Designing a minibinder against a Synechococcus DUF3104 protein

The target is a DUF3104 domain-containing protein from an unclassified Synechococcus.

Target sequence: MHESRGKEMAIQPGSFVSLRSKPNGTYQVLNVDPASDHVWLRRWPLRRSSNPTFTAPLADLEHCEAA

Starting binder sequence: SYKLEVKRVNDTELVKAIKDALKLKAQVNVVLLDAPADSDLKKYFDKNHGMIAIESVDGDKLKAKNLASGKTFTLKKDDLKGGDFEVIIRKKLQ

Here is the predicted structure of the unmutated complex.
């Protein structure tokens, strides 16, 4: 159970994440704000209509693969 | 902290939107929303990740980096033809 966590992959713009509080969704990182420990996200995959942005605490994020 | 703006643009609007954002010292990322079936645009944006960072603009050339692969490349304005894009403008506030 030690796969990849030792690498400590950074969450950065373009990264894909899920939320620990709501694990059923996938989101793309738009920006990382280290001063507030918050990350800007939007849902993935993208829709042509609207892809609203929101923020989440960095602690709530888990790195995941895009579909 | 940051100010974030996300703008949707077509191929004829993209370069100006990038230049305007760079003049404001913002960091600029781009996502491909759609492209013609015969377009080479999809290879630059990798269908699974879709985001590039713009490093500079020189005339009609964009120097960019695919954020998933780390590969750098150059796009010309003509390469953008037919694409629809999302421009993500990230400006660090003091």
């Amino acid at each position: 159970m030690h796969e990849s966590r030792g690498k400590e992959m950074a969450i950065q713009p373009g990264s894909f994440v899920s939320l620990r509080s709501k694990p059923n969704g996938t989101y793309q990182v738009l920006n990382v704000d280290p001063a507030s420990d918050h990350v800007w996200l939007r849902r993935w995959p993208l829709r042509r209509s609207s892809n609203p942005t929101f923020t989440a605490p960095l602690a709530d994020l888990e790195h995941c693969e895009a579909a | 902290s940051y100010k974030l703006e996300v703008k949707r643009v077509n191929d004829t609007e993209l370069v100006k939107a990038i230049k305007d954002a760079l003049k404001l010292k913002a960091q600029v990322n781009v996502v491909l929303l759609d492209a013609p079936a015969d377009s080479d645009l999809k290879k630059y944006f990798d269908k699974n990740h879709g985001m590039i960072a713009i490093e500079s603009v020189d005339g009609d050339k964009l120097k960019a980096k695919n954020l998933a692969s780390g590969k750098t490349f150059t796009l010309k304005k003509d390469d953008l033809k037919g694409g629809d894009f999302e421009v993500i403008i990230r400006k660090k506030l003091q």

Every structure here, and the effect of every swap, is a computed prediction rather than a measurement.

Does binding survive L4R and R90W intact? No, it is predicted to weaken sharply. The binder's L4 rests against target L30, N31 and W40, while its R90 hydrogen-bonds to N31. The variant has no reliable pose, plausibly because a charge now faces a greasy patch, although the bulky tryptophan may share the blame. The parent sequence, meaning the best design so far, stays unchanged until a variant beats it.

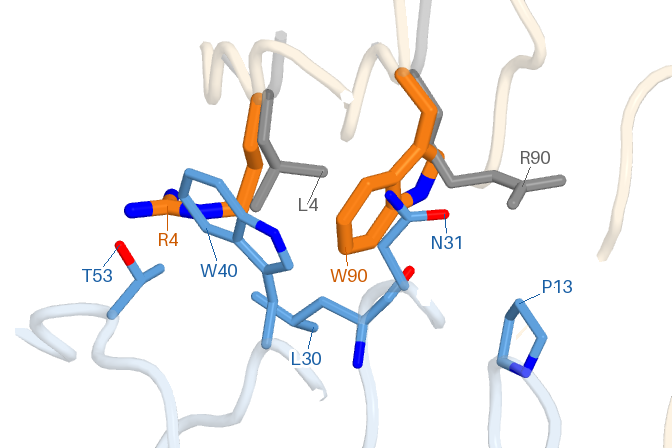
L4R and R90W overlaid on the parent's pose near target L30, N31 and W40, with old side chains gray, new ones orange and target residues blue. Here and below, any dashes link polar atoms that lie close in one sampled model; the discussion ignores those that don't recur across predictions.

Are L33N and E86L an upgrade over the parent sequence? No, they are a large predicted downgrade. Binder E86 forms a salt bridge with target R42, and binder L33 grazes target L46. Leucine cannot keep that bridge, and asparagine generally suits a strand less well than leucine. Either could explain why the variant cannot be placed with confidence.

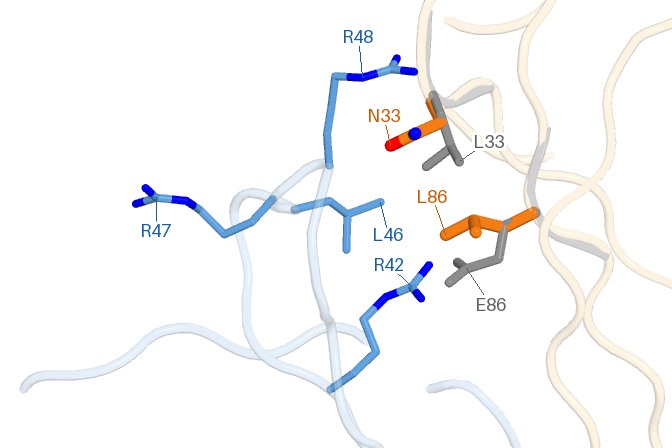
E86L and L33N overlaid on the parent's pose beside target R42 and L46.

Imagine a binder that differs from the parent only by L67V and I88K. How would its affinity compare? It is predicted to be much lower. The binder's loop residue L67 leans on target P13, and its strand residue I88 lightly touches target L30 and R42. No convincing pose remains. Valine may fall short of the proline, while lysine would put a positive charge between a leucine and an arginine.

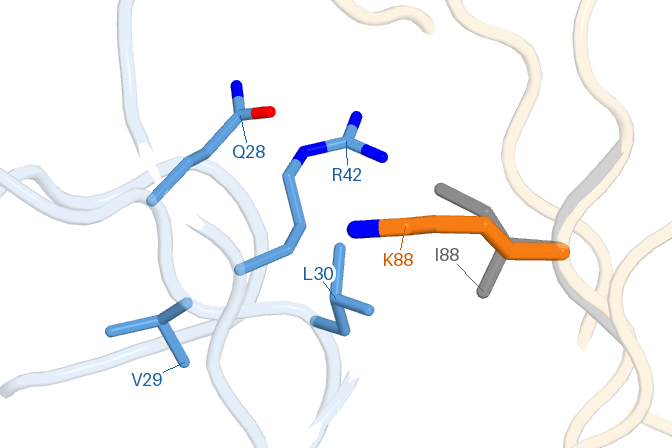
I88K overlaid on the parent's pose near target L30 and R42.

Are R8E and R90E expected to enhance affinity or reduce it? They are expected to reduce it. In the parent, binder R8 hydrogen-bonds to the backbone of target R48 despite their like charges, and binder R90 bonds to target N31. The new pose is uncertain, but glutamate cannot donate hydrogen bonds as arginine does, which may outweigh any relief from repulsion.

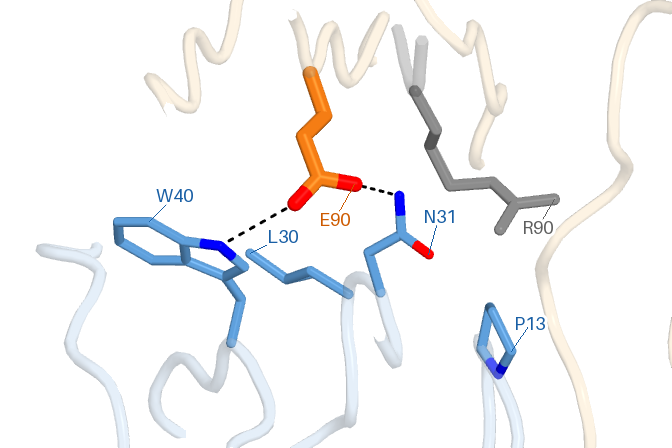
R90E with target L30, N31 and W40.

Does binding come through R8Y and E86Q unharmed? No, the prediction is weaker binding. These swaps remove the binder arginine that meets target R48 and the binder charge that pairs with target R42. Glutamine keeps roughly the shape of glutamate, so the missing charge is a reasonable suspect, but with a second swap and no dependable pose, the cause stays open.

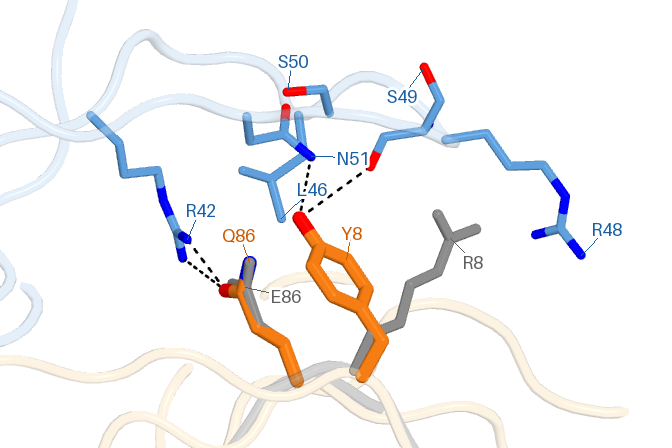
R8Y and E86Q with target R42, L46 and R48.

Do D34L and E86K improve on the parent sequence? No, predicted binding falls a long way. Binder D34 and E86 form salt bridges with target R48 and R42, respectively. One acid becomes nonpolar and the other positive, which probably suits this arginine-bearing surface poorly, and no clear binding arrangement emerges.

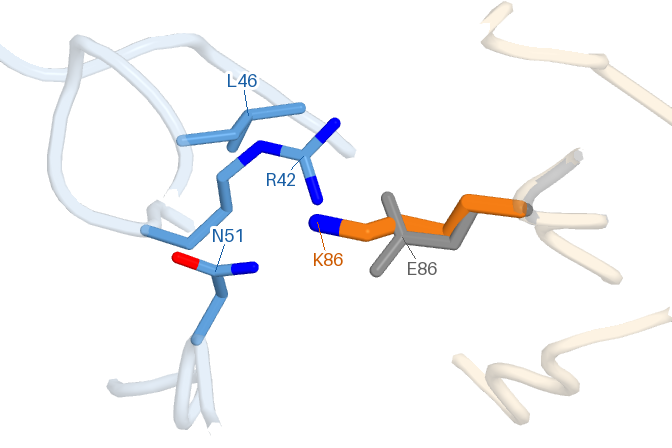
E86K overlaid on the parent's pose near target R42, L46 and N51.

Suppose the only changes are H49M and E86R. Where would affinity stand? Lower than the parent's, by prediction. Binder H49 originally sits against target F16, but the variant adopts a different pose, with M49 against target D60. Binder position 86 leaves target R42 and, as arginine, pairs with target E3 and E62, close to the like charge of R20. New salt bridges need not make a better interface.

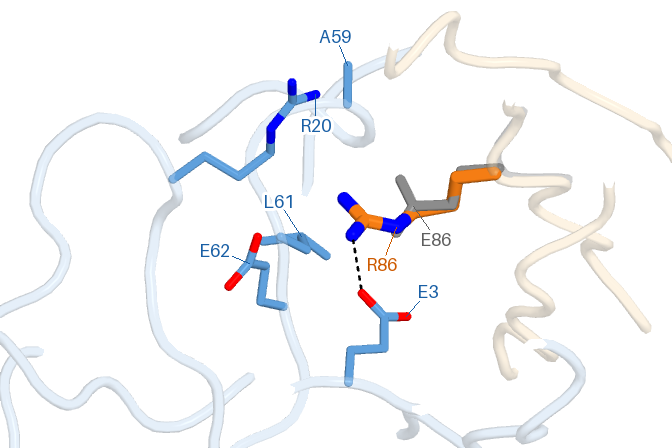
E86R near target E3, R20 and E62, with the old binder overlaid on the new pose.

Should we expect V31I and D84Y to raise affinity or lower it? The prediction is a large rise, and both swaps enter the parent sequence. Their own contacts hardly explain it. Binder I31 brushes target Q28 and R42 much as valine does, while Y84 gives up a salt bridge to target R48 and finds no steady partner. Elsewhere, binder Y2 gains packing against target P34 and W40, and binder Q27 bonds to target N31, though the binder's L4 and M51 lose touch with N31 and Q28, respectively. Both new residues favor strands, so they may help the sheet settle against the target.

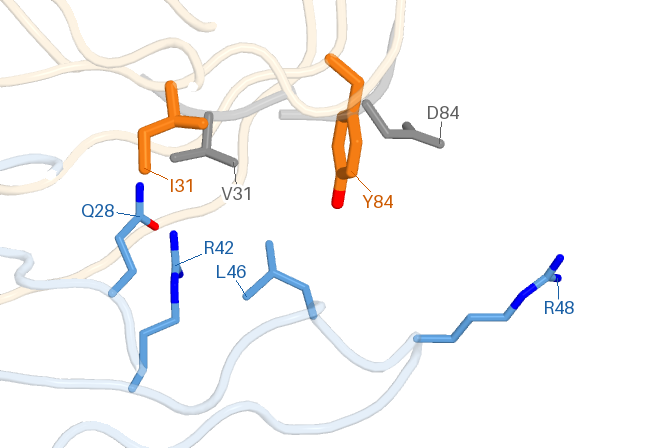
V31I and D84Y with target Q28, R42, L46 and R48.

Does binding survive E86D and R90L intact? Yes, it is predicted to stay about the same, so the parent stands. The shorter acid at binder position 86 still reaches target R42. Binder L90 keeps arginine's packing on target N31 and P34, but loses the W40 contact and the hydrogen bonds to N31 and the V32 backbone. Binder Q27 also loses its bond to N31, while binder L4 gains target T53. Those hydrogen bonds appear dispensable in this combination.

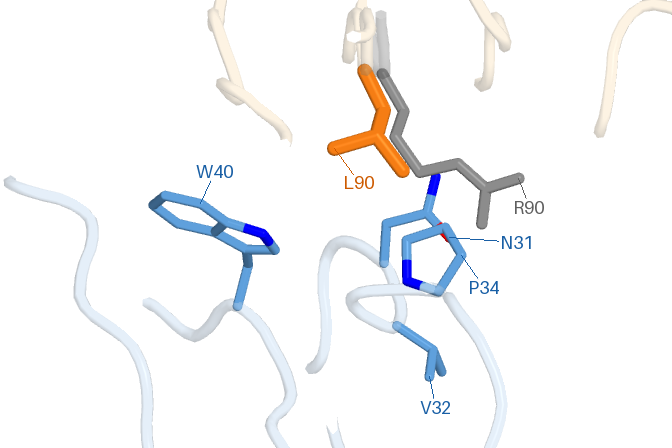
R90L with target N31, V32, P34 and W40.

Are I31Q and E86W an upgrade? No, for predicted binding they are a sideways move, and neither is kept. Binder W86 lies against target R42 in place of the salt bridge, while binder Q31 turns glancing contacts into hydrogen bonds with target Q28 and R42. Aromatic rings can pair favorably with arginine, so an acid may be replaceable here when R42 is engaged in other ways.

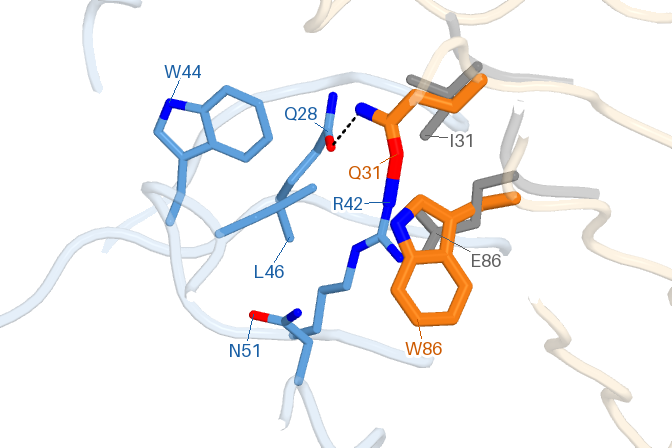
I31Q and E86W with target Q28, R42 and W44.

Picture the parent with just N29R and H49W. How would its affinity compare? It is computed to be far lower. Binder N29 sits at the fringe of target P13, L30 and N31, and binder H49 rests on target F16. Both strand positions receive much larger side chains, so crowding is plausible, but there is no trustworthy pose to confirm it.

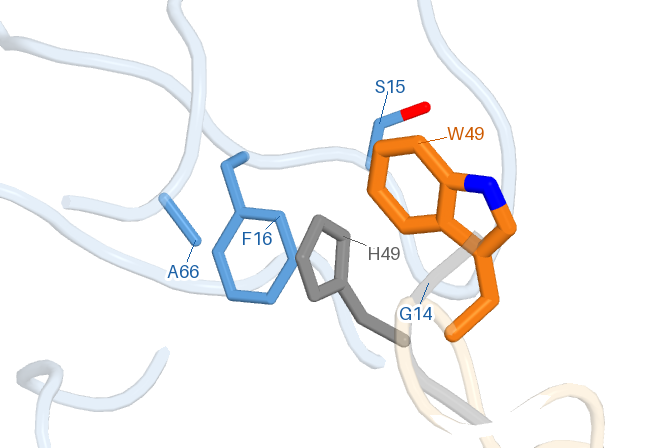
H49W with target G14, S15, F16 and A66.

Are K3H, R8H and R90Y expected to enhance affinity or reduce it? Neither, and the parent is retained. The binder's K3 only skims target W40, its R8 now only skims the target stretch around R48, and neither histidine makes a steady contact. Binder Y90 still lies against target N31 and W40 without arginine's hydrogen bonds, again suggesting that packing can suffice there. Meanwhile, binder L4 gains target T53 and binder Y2 loses W40.

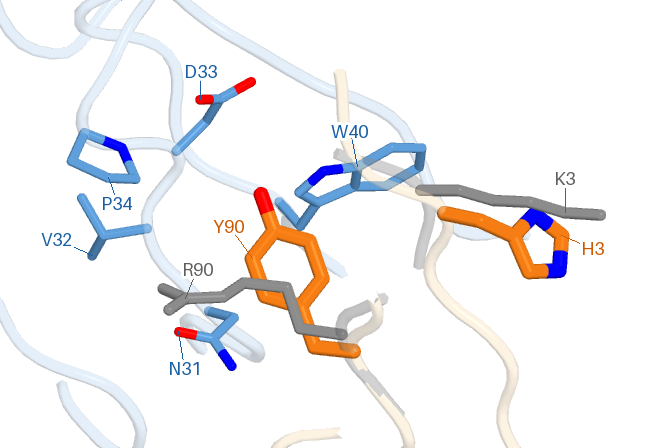
R90Y and K3H with target N31, P34 and W40.

Does binding hold up under Q27N and E86D? Yes, and it is predicted to improve, so both are carried forward. Each side chain shortens by one carbon yet keeps its partner: binder N27 bonds to target N31, and binder D86 pairs with target R42. Binder N29 gains a hydrogen bond to the target's L30 backbone, and binder L4 reaches target T53. Shorter links may draw the surfaces together, though neither swap is tested alone.

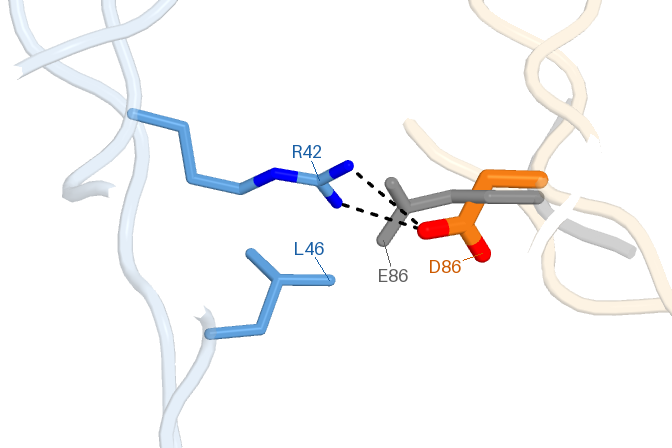
E86D with target R42 and L46.

Are L4M and D86E a step up from this parent? No, they are a steep step down in predicted binding. Binder M4 keeps target L30 and W40 while trading T53 for N31, and binder E86 retains the bridge to target R42. Binder Y2 shifts from target P34 and A35 to N31 and D33, and binder R8 gains a bond to the target's R47 backbone. The first strand may be seated less well, but these modest changes do not readily explain so large a loss.

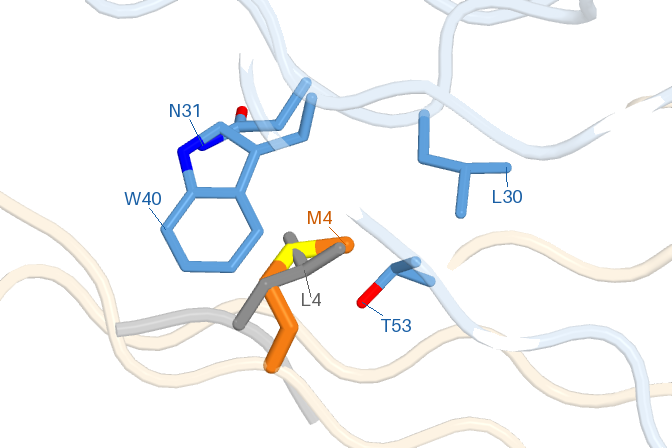
L4M with target L30, N31, W40 and T53.

Imagine changing only D46G, K47R and E55L. What happens to affinity? It is predicted to rise, and all three join the parent sequence. Where binder K47 has no steady partner, R47 reaches from its loop to lie on target F16 and hydrogen-bond to the A67 backbone. Binder H49 also gains target L46. Binder positions 46 and 55 make no lasting target contact before or after. Arginine is the visible candidate, but glycine may help the loop turn, and the credit cannot be divided.

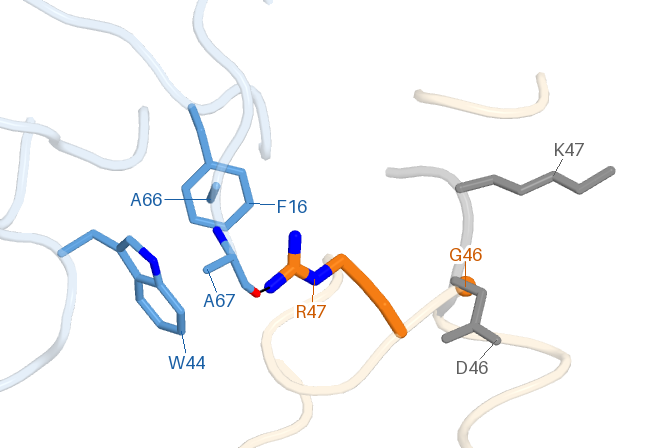
K47R and D46G near target F16, W44 and A67, with the old binder overlaid on the new pose.

Would L33A and D86S be expected to strengthen binding or weaken it? To weaken it greatly. Binder S86 only grazes target R42, where aspartate makes a salt bridge, and binder A33 loses leucine's faint touch on target L46. Binder R47 also loses its bond to target A67. Leaving R42 without a good partner is a likely cause, though trimming leucine could also loosen the binder's fold.

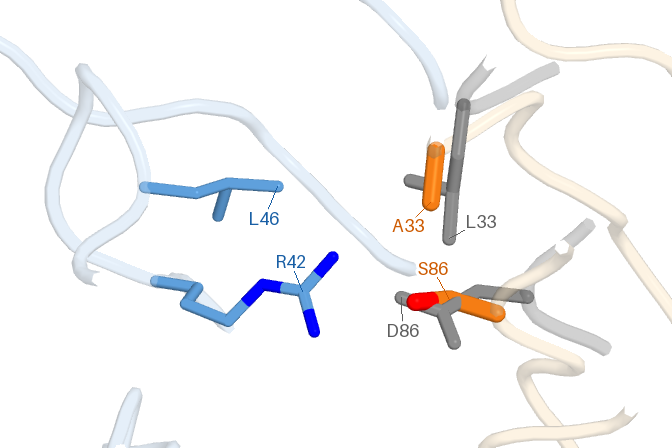
D86S and L33A with target R42 and L46.

Does binding survive N27L and A64V intact? No, it is predicted to weaken severely. Leucine cannot reproduce the hydrogen bond from binder N27 to target N31, and the variant finds no reliable pose. Binder A64 has no steady target contact, but a larger side chain on that strand might disturb the fold, so either swap could be responsible.

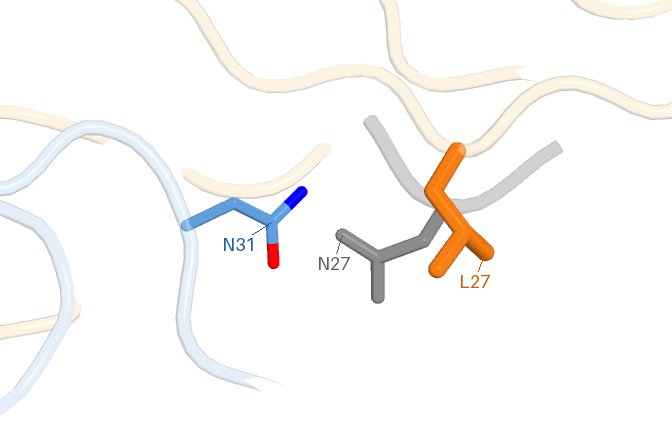
N27L with target N31.

The best design overall carries Q27N, V31I, D46G, K47R, E55L, D84Y and E86D. Its interface is modelled with confidence, and its predicted binding is far better than that of the starting design.

Final binder sequence: SYKLEVKRVNDTELVKAIKDALKLKANVNVILLDAPADSDLKKYFGRNHGMIAILSVDGDKLKAKNLASGKTFTLKKDDLKGGYFDVIIRKKLQ

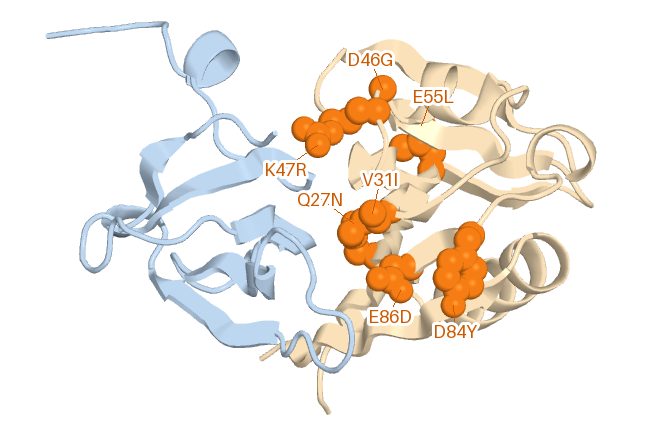
The final complex, with the target pale blue, the binder pale orange and side chains that differ from the start as orange spheres.

What, then, does this target want from a binder? The predictions favor nonpolar cover for target P13, L30 and W40, supplied by binder L4, M51, L67 and I88, with the binder's aromatic Y2 against target P34, A35 and W40. Alongside, they favor short amides at binder positions 27 and 29, bonding to target N31 and the L30 backbone. Target R42 is best served by aspartate at binder position 86 in the company of N27, although tryptophan with Q31 matches glutamate with I31. Binder R47 covers target F16, and binder H49 lies against target W44 and L46. Arginine at binder position 90 both packs and hydrogen-bonds around target N31, but leucine and tyrosine are tolerated in the combinations tried.

The predictions disfavor variants with a positive charge at binder positions 4, 86 or 88, methionine at 4, extra bulk at 29 and 49, leucine at 27, or no good partner for target R42. Because every variant combines swaps, each of these preferences remains an inference.